Nanobody design against a Streptomyces nitrosporeus DsbA family protein

The target was a DsbA family protein from Streptomyces nitrosporeus, possibly one domain of it. The site lay across several helices and their adjoining loops. All structures and binding effects described here were computed, and none was measured.

Target sequence: MSDSTSAAPVVLDAWFDLECPDCHQALTDVHALRARYGDRLEIRLRHFPLEKHKHAYAAAQAAEEAVAQGLGWPYAEAVLARTAGLARGGEPVLLEVARRLGLDAEEFDTALIDGRHLLIVDADQAEGKAIGVTGTPTYVIGDQRLDGGKSQEGLRARIEEIADRLLADRD

Starting nanobody, 117 residues: EVQLVESGGGLVQPGGSLRLSCVGSGRDLSKYSMGWYRQAPGQEPEFLARIGLKGKTNYADSVKGRFTISRDLAKSTVYLQMDYLKPEDTAVYYCNAIDARFSEEAWGQGTQVTVSS

Predicted starting complex, target first:
Amino acid sequence: MSDSTSAAPVVLDAWFDLECPDCHQALTDVHALRARYGDRLEIRLRHFPLEKHKHAYAAAQAAEEAVAQGLGWPYAEAVLARTAGLARGGEPVLLEVARRLGLDAEEFDTALIDGRHLLIVDADQAEGKAIGVTGTPTYVIGDQRLDGGKSQEGLRARIEEIADRLLADRD
Amino acid sequence: EVQLVESGGGLVQPGGSLRLSCVGSGRDLSKYSMGWYRQAPGQEPEFLARIGLKGKTNYADSVKGRFTISRDLAKSTVYLQMDYLKPEDTAVYYCNAIDARFSEEAWGQGTQVTVSS
């Protein structure tokens, strides 16, 4: 069991669009990385809603409300399991996911209306653009940007190589 | 992986009370978002109550005011106090644990609650 108070984890930023089927596919790698590294690797959800996806921006805001309620990744993963449904059904799908996880769905609806998470999503999107993110999923670890928008083949192995090096350097 | 065991179910008359317990196999439950769900035959599981890592609770509208979730971290136990039970509360009740860092869920095997006059 790692001692999280002794050393900061290596950070993997995962630039995702929650309406993107490729980001749903990417969860296989995310789960494998969690299993391998545990607390030594922190996988952060970074928002990069693509303009072609009508409901991705709302989904990103909803995921931040789920973060506020303590279930950020479980919510994001549940939404990603429904990208076709989200594309057809819109924001009602976001509320249904919240209800099924036992989150406060009335607060979700309010958050989407009052825009309380807009700044977080906008800041993520602006940062993604500034560092060269153009598609999703895109990973950033250390000083490396790894583009999975066209193909995810070999990405997990590359992430593991970089993570192992960064962890060894900190020892 | 946390293993969950529910108990406290049984047969009760309408208007009665039951207290369900969920024991988490000696694990530190402060790291989990804990919830209760129920499932009647042929139905999807219905969310009832959740208690987060810092103790904040949330309830489904169908049970607000009648059900109370609580926990005793020293005993690795989560409770569901159920008051004013109705025949429509008849179901198998399941305990659920979510580790948000890993998106991992654990479920108990369930305990039957039957409300019958």

Numbering ran sequentially along each chain, without an antibody scheme. Replacements were always in the binder, and each design was compared with the template, the best design up to that point.

The first design was K54D/F102Y. Binder Lys54, in CDR2, had no steady contact, while Phe102, in CDR3, lay against target Arg34 and Gly38 and hydrogen-bonded to Arg34 through its backbone. The pair likely made a much tighter binder and became the template. Tyr102 kept the packing and traded that bond for one to target Asp39, Asp54 made no steady contact, and binder Asp61 no longer sat near the like-charged target Glu106. The added hydroxyl plausibly helped, though neither replacement was tried alone.

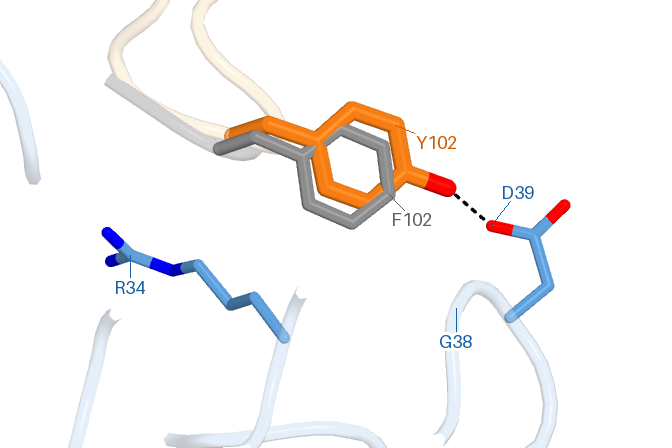
F102Y beside target Arg34, Gly38 and Asp39, with the old side chain gray, the new one orange and target residues blue. Throughout, dashed lines are the polar contacts of just the one model drawn; a bond that most other predictions lack is treated as absent in the text.

K56R changed a CDR2 lysine with no steady target contact. Carrying it, the binder was predicted to attach less firmly. Arg56 only grazed target Gln69, and binder Ala100 lost its packing on target Pro74, perhaps reflecting a small shift in fit.

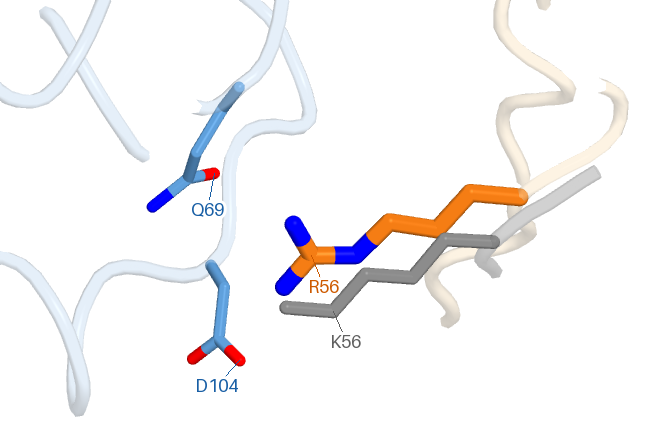
K56R with target Gln69 and Asp104.

L53I altered another CDR2 residue without a steady partner. With it applied, binding was presumably maintained. Ile53 also stayed clear of the target, which probably explained the indifference. The template kept leucine.

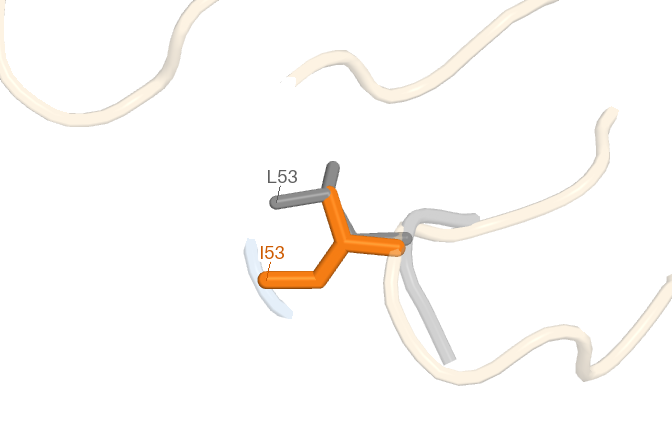
L53I, with no target residue near enough to draw.

R101L/Y102W/S103R rewrote three CDR3 positions. Binder Arg101 had brushed target Arg34, Tyr102 had engaged Arg34, Gly38 and Asp39, and Ser103 had rested on Pro74 and hydrogen-bonded to Glu77. The set greatly weakened predicted affinity, and no reliable binding arrangement emerged. Lost hydroxyls or added bulk could have been responsible.

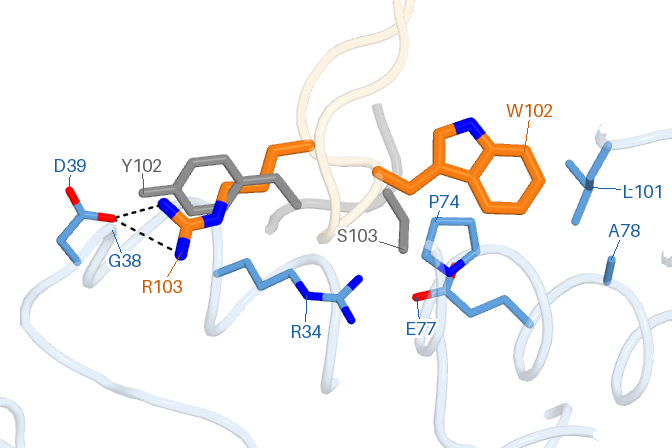
Y102W and S103R with target Arg34, Asp39, Pro74 and Glu77.

A100I enlarged a CDR3 alanine that packed against target Leu71 and Pro74. It likely made the binder far looser than the template. Ile100 only skimmed target Gly70, Leu71, Trp73 and Pro74, suggesting that a bulky, branched side chain could not settle there.

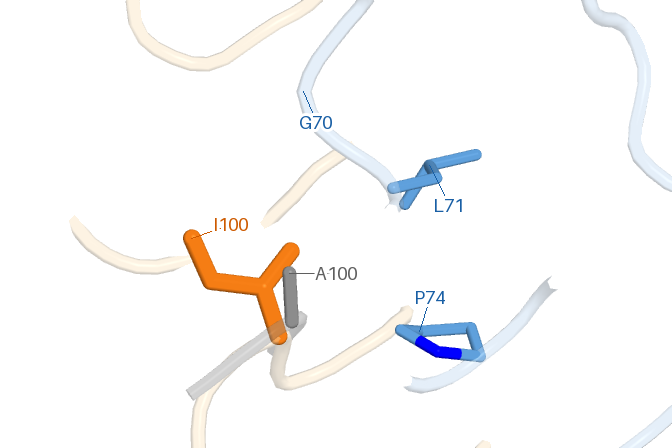
A100I with target Gly70, Leu71 and Pro74.

I98R/Y102D put charges in CDR3, where binder Ile98 had covered target Leu71 and Pro74, and Tyr102 had met Arg34, Gly38 and Asp39. The resulting binder was expected to attach much less firmly, and it could not be placed with confidence. Arginine probably suited the nonpolar patch poorly, and aspartate may have repelled target Asp39.

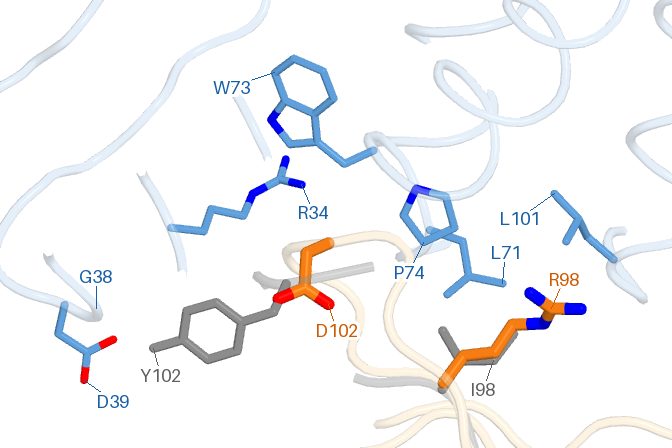
I98R and Y102D with target Arg34, Asp39, Leu71 and Pro74.

A100P returned to the binder alanine lying on target Leu71 and Pro74. Predicted binding was enhanced, and the design became the template. Pro100 packed only on Leu71, so extra contact did not explain the gain. Its compact ring, which restricts the backbone, may have steadied CDR3.

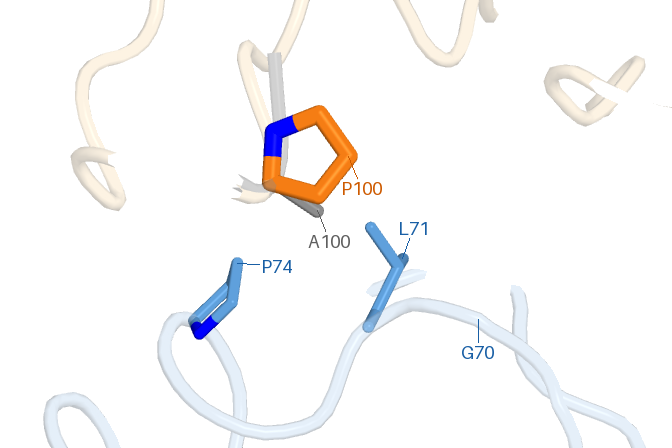
A100P with target Gly70, Leu71 and Pro74.

R50Y/N58L/S103R replaced three hydrogen-bonding residues. In CDR2, Arg50 had bonded to the backbone of target Leu101, and Asn58 to that of target Gly102 and Leu103. Binder Ser103 had bonded to target Glu77 and the Trp73 backbone. The combination sharply weakened computed affinity and left the binder's position uncertain. Giving up these bonds together was a plausible cause, with no single culprit identifiable.

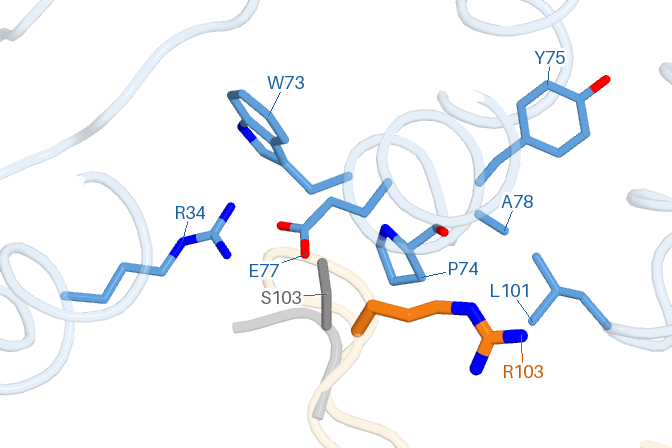
S103R laid onto the template's pose, with target Trp73, Pro74 and Glu77.

G52F added a ring at a CDR2 glycine that had no steady contact. It likely made the binder neither tighter nor looser, and the template stayed. Phe52 did pack against target Gln69, Leu71 and Leu103, so new contact alone did not ensure a gain.

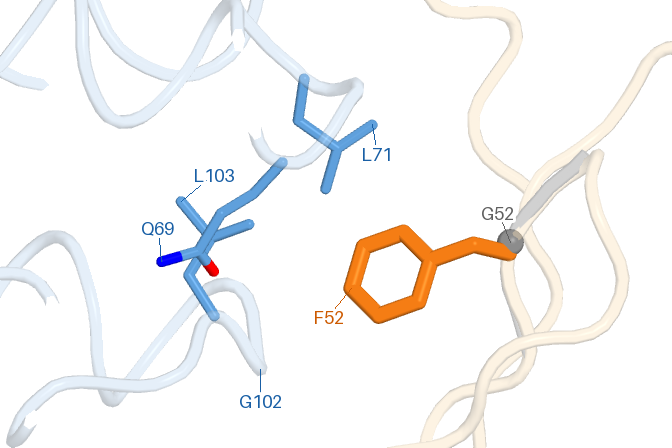
G52F with target Gln69, Leu71 and Leu103.

G52F/R101V/S103A combined that ring with two CDR3 replacements. Binder Gly52 had no steady partner, Arg101 formed a salt bridge with target Asp39 in this template, and Ser103 bonded to target Trp73 and Glu77. Carrying all three, the binder was predicted to attach more firmly, and it became the template. Phe52 packed as it had alone, Val101 brushed target Arg34 and Trp73, and Ala103 nestled against Trp73, Pro74 and Glu77. Since G52F alone was neutral, the gain presumably needed one or both CDR3 replacements. Exposed polar bonds compete with water and may have been worth little here.

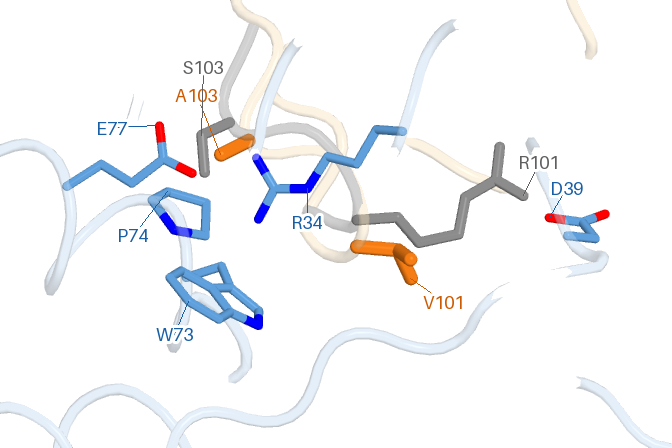
R101V and S103A with target Arg34, Asp39, Trp73, Pro74 and Glu77.

R50K changed the binder arginine that bonded to the target Leu101 backbone and lay against Gly102. With it applied, binding was presumably reduced. Lys50 kept both contacts and added target Leu71, so the contacts offered no clear explanation. Arginine's flat, multi-donor tip may have fitted the target backbone better.

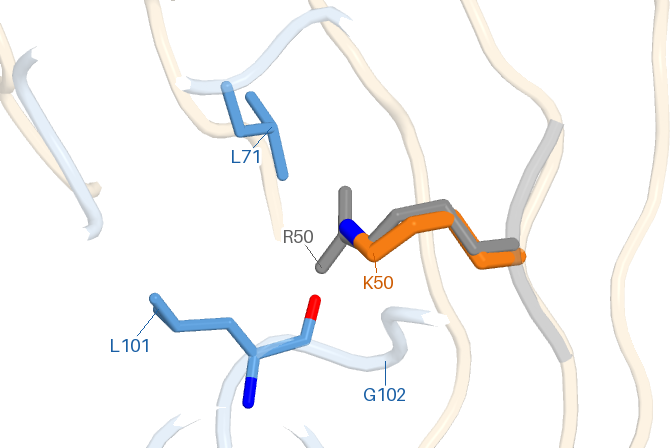
R50K with target Leu71, Leu101 and Gly102.

S33F enlarged a CDR1 serine that lightly touched target Leu71. It severely weakened predicted affinity, and no dependable pose was found. The space beside Leu71 was probably too tight for a ring.

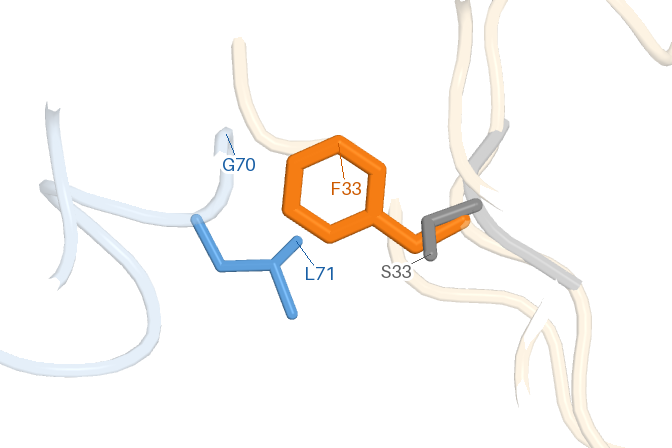
S33F laid onto the template's pose, with target Gly70 and Leu71.

S33N/P100Q introduced two amides. Binder Ser33 had grazed target Leu71, and Pro100 by now only skimmed Gly70, Leu71, Trp73 and Pro74. The pair likely made a looser binder. Asn33 bonded to the target Gly70 backbone and packed on Leu71, and Gln100 rested on Gly70. However, binder Arg50, Tyr102 and Ala103 each lost some packing, suggesting that the larger side chains displaced the rest of the interface.

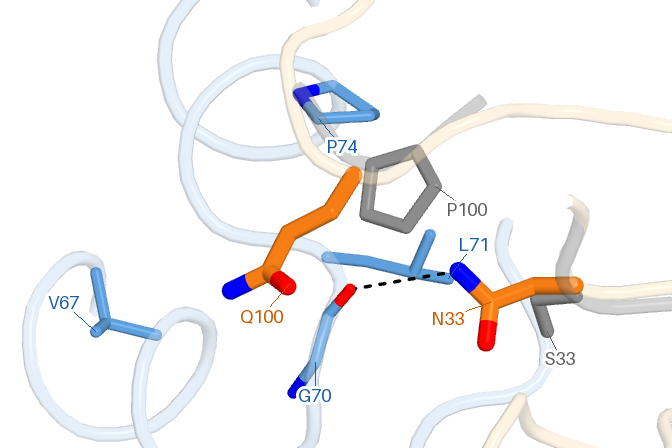
S33N and P100Q with target Gly70, Leu71 and Pro74.

I98R, on its own, replaced the binder isoleucine covering target Leu71 and Pro74. Carrying it, the binder was expected to attach far less firmly. It adopted a different pose, with Arg98 forming a salt bridge to target Glu127 near the like-charged Arg46. The original nonpolar patch apparently could not accommodate a long, charged side chain.

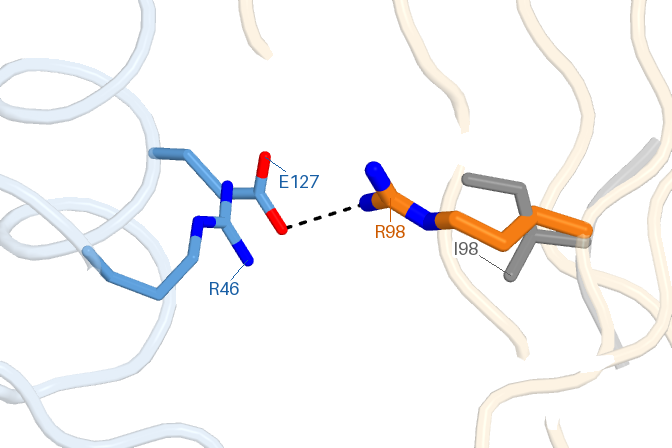
I98R with target Arg46 and Glu127, the old binder laid onto the new pose.

F52Y/I98V/Y102N altered three packing residues. Binder Phe52 had lain on target Gln69, Leu71 and Leu103, Ile98 on Leu71 and Pro74, and Tyr102 on Arg34 and Gly38 while bonding to Asp39. Predicted binding was reduced. Tyr52 bonded to the target Gly102 backbone but packed only on Leu71, Val98 kept both partners, and Asn102 held only Arg34. Thinner packing may have contributed, although the three effects could not be separated here.

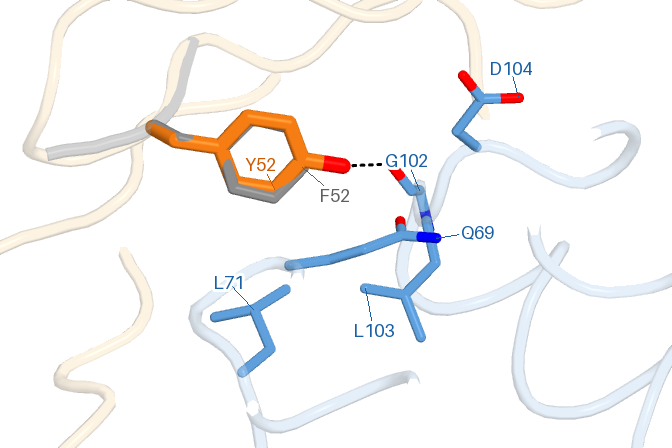
F52Y with target Gln69, Leu71, Gly102 and Leu103.

S33E/Y102H changed the binder serine beside target Leu71 and the tyrosine spanning target Arg34, Gly38 and Asp39. Together they greatly weakened computed affinity. Glu33 ended up near target Glu77, His102 had no steady contact, and binder Arg50 no longer packed on target Gly102. Charge repulsion and loss of the tyrosine's contacts were both plausible causes.

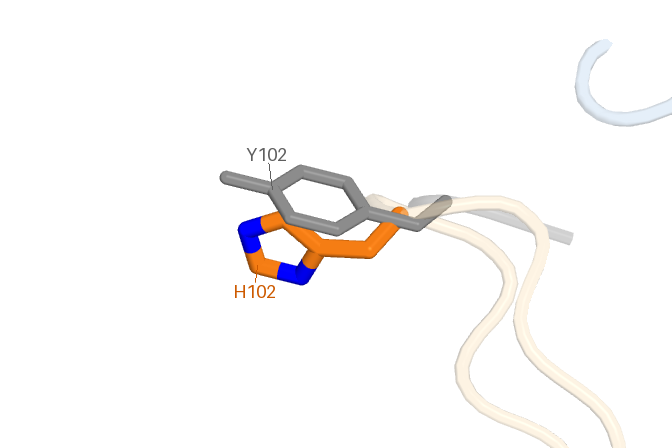
Y102H, the old binder laid onto the new pose, with no target residue near enough to draw.

R50L replaced the binder arginine that engaged target Leu101 and Gly102. It likely made a far looser binder, for which no trustworthy pose emerged. Leucine's side chain cannot donate a hydrogen bond, which may explain why it fared worse than lysine.

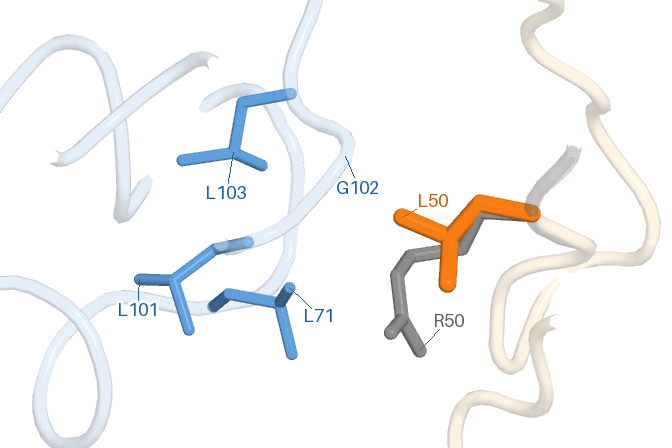
R50L laid onto the template's pose, with target Leu71, Leu101 and Gly102.

F52Y alone added a hydroxyl to the binder ring lying on target Gln69, Leu71 and Leu103. Carrying it, the binder was predicted to attach less firmly. Tyr52 bonded to the target Gly102 backbone and kept Leu103, but left Gln69 and Leu71. Satisfying the hydroxyl may have pulled the ring into a less favorable position.

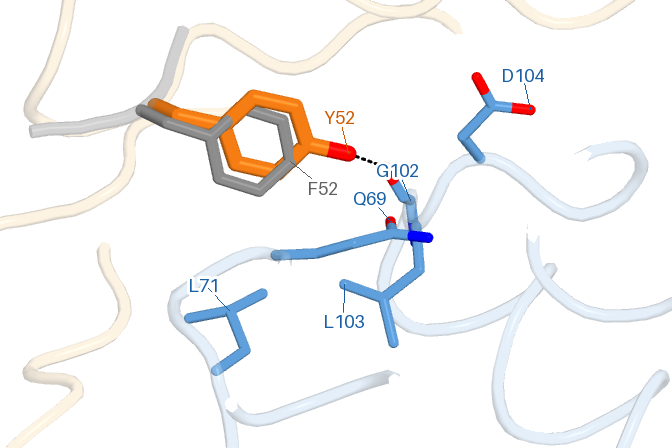
F52Y with target Gln69, Leu71, Gly102 and Leu103.

The best design overall carried G52F/K54D/A100P/R101V/F102Y/S103A. It was predicted to bind far better than the starting nanobody, and its interface was modelled with confidence.

Final sequence: EVQLVESGGGLVQPGGSLRLSCVGSGRDLSKYSMGWYRQAPGQEPEFLARIFLDGKTNYADSVKGRFTISRDLAKSTVYLQMDYLKPEDTAVYYCNAIDPVYAEEAWGQGTQVTVSS

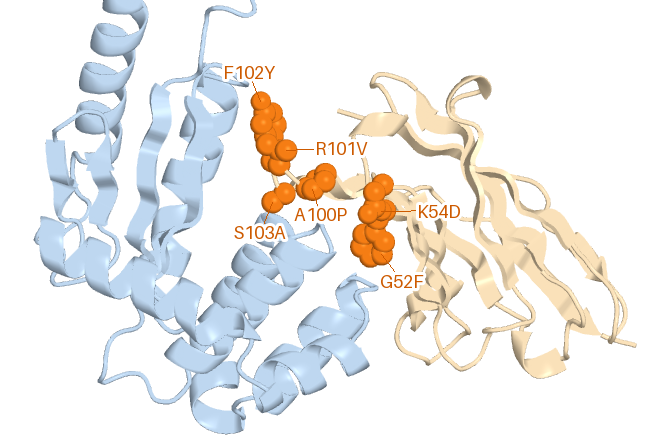
The final complex, with the target pale blue, the binder pale orange and side chains that differ from the start as orange spheres.

The predictions favored a binder that paired hydrogen bonds to the target backbone with snug nonpolar packing. Along target residues 100 to 103, the bonds came from binder Arg50, Asn58 and framework Tyr37, with framework Phe47 packing alongside. Arginine outperformed lysine and leucine at position 50, while the other three were never varied alone. Target Leu71 and Pro74 suited nonpolar Ile98, with compact proline nearby at binder position 100 and small serine at 33. Binder position 52 accepted phenylalanine better than tyrosine. Toward target Arg34 and Asp39, the favored CDR3 had Tyr102 offering a ring and a hydroxyl, with valine before it and alanine after it against target Trp73, Pro74 and Glu77, though these were only tested in combinations.

The predictions argued against bulk at binder positions 33 and 100, arginine at 56 or 98, and removing the donor at 50. Every design that replaced Tyr102 or put arginine at 103 also fared worse, always alongside other replacements.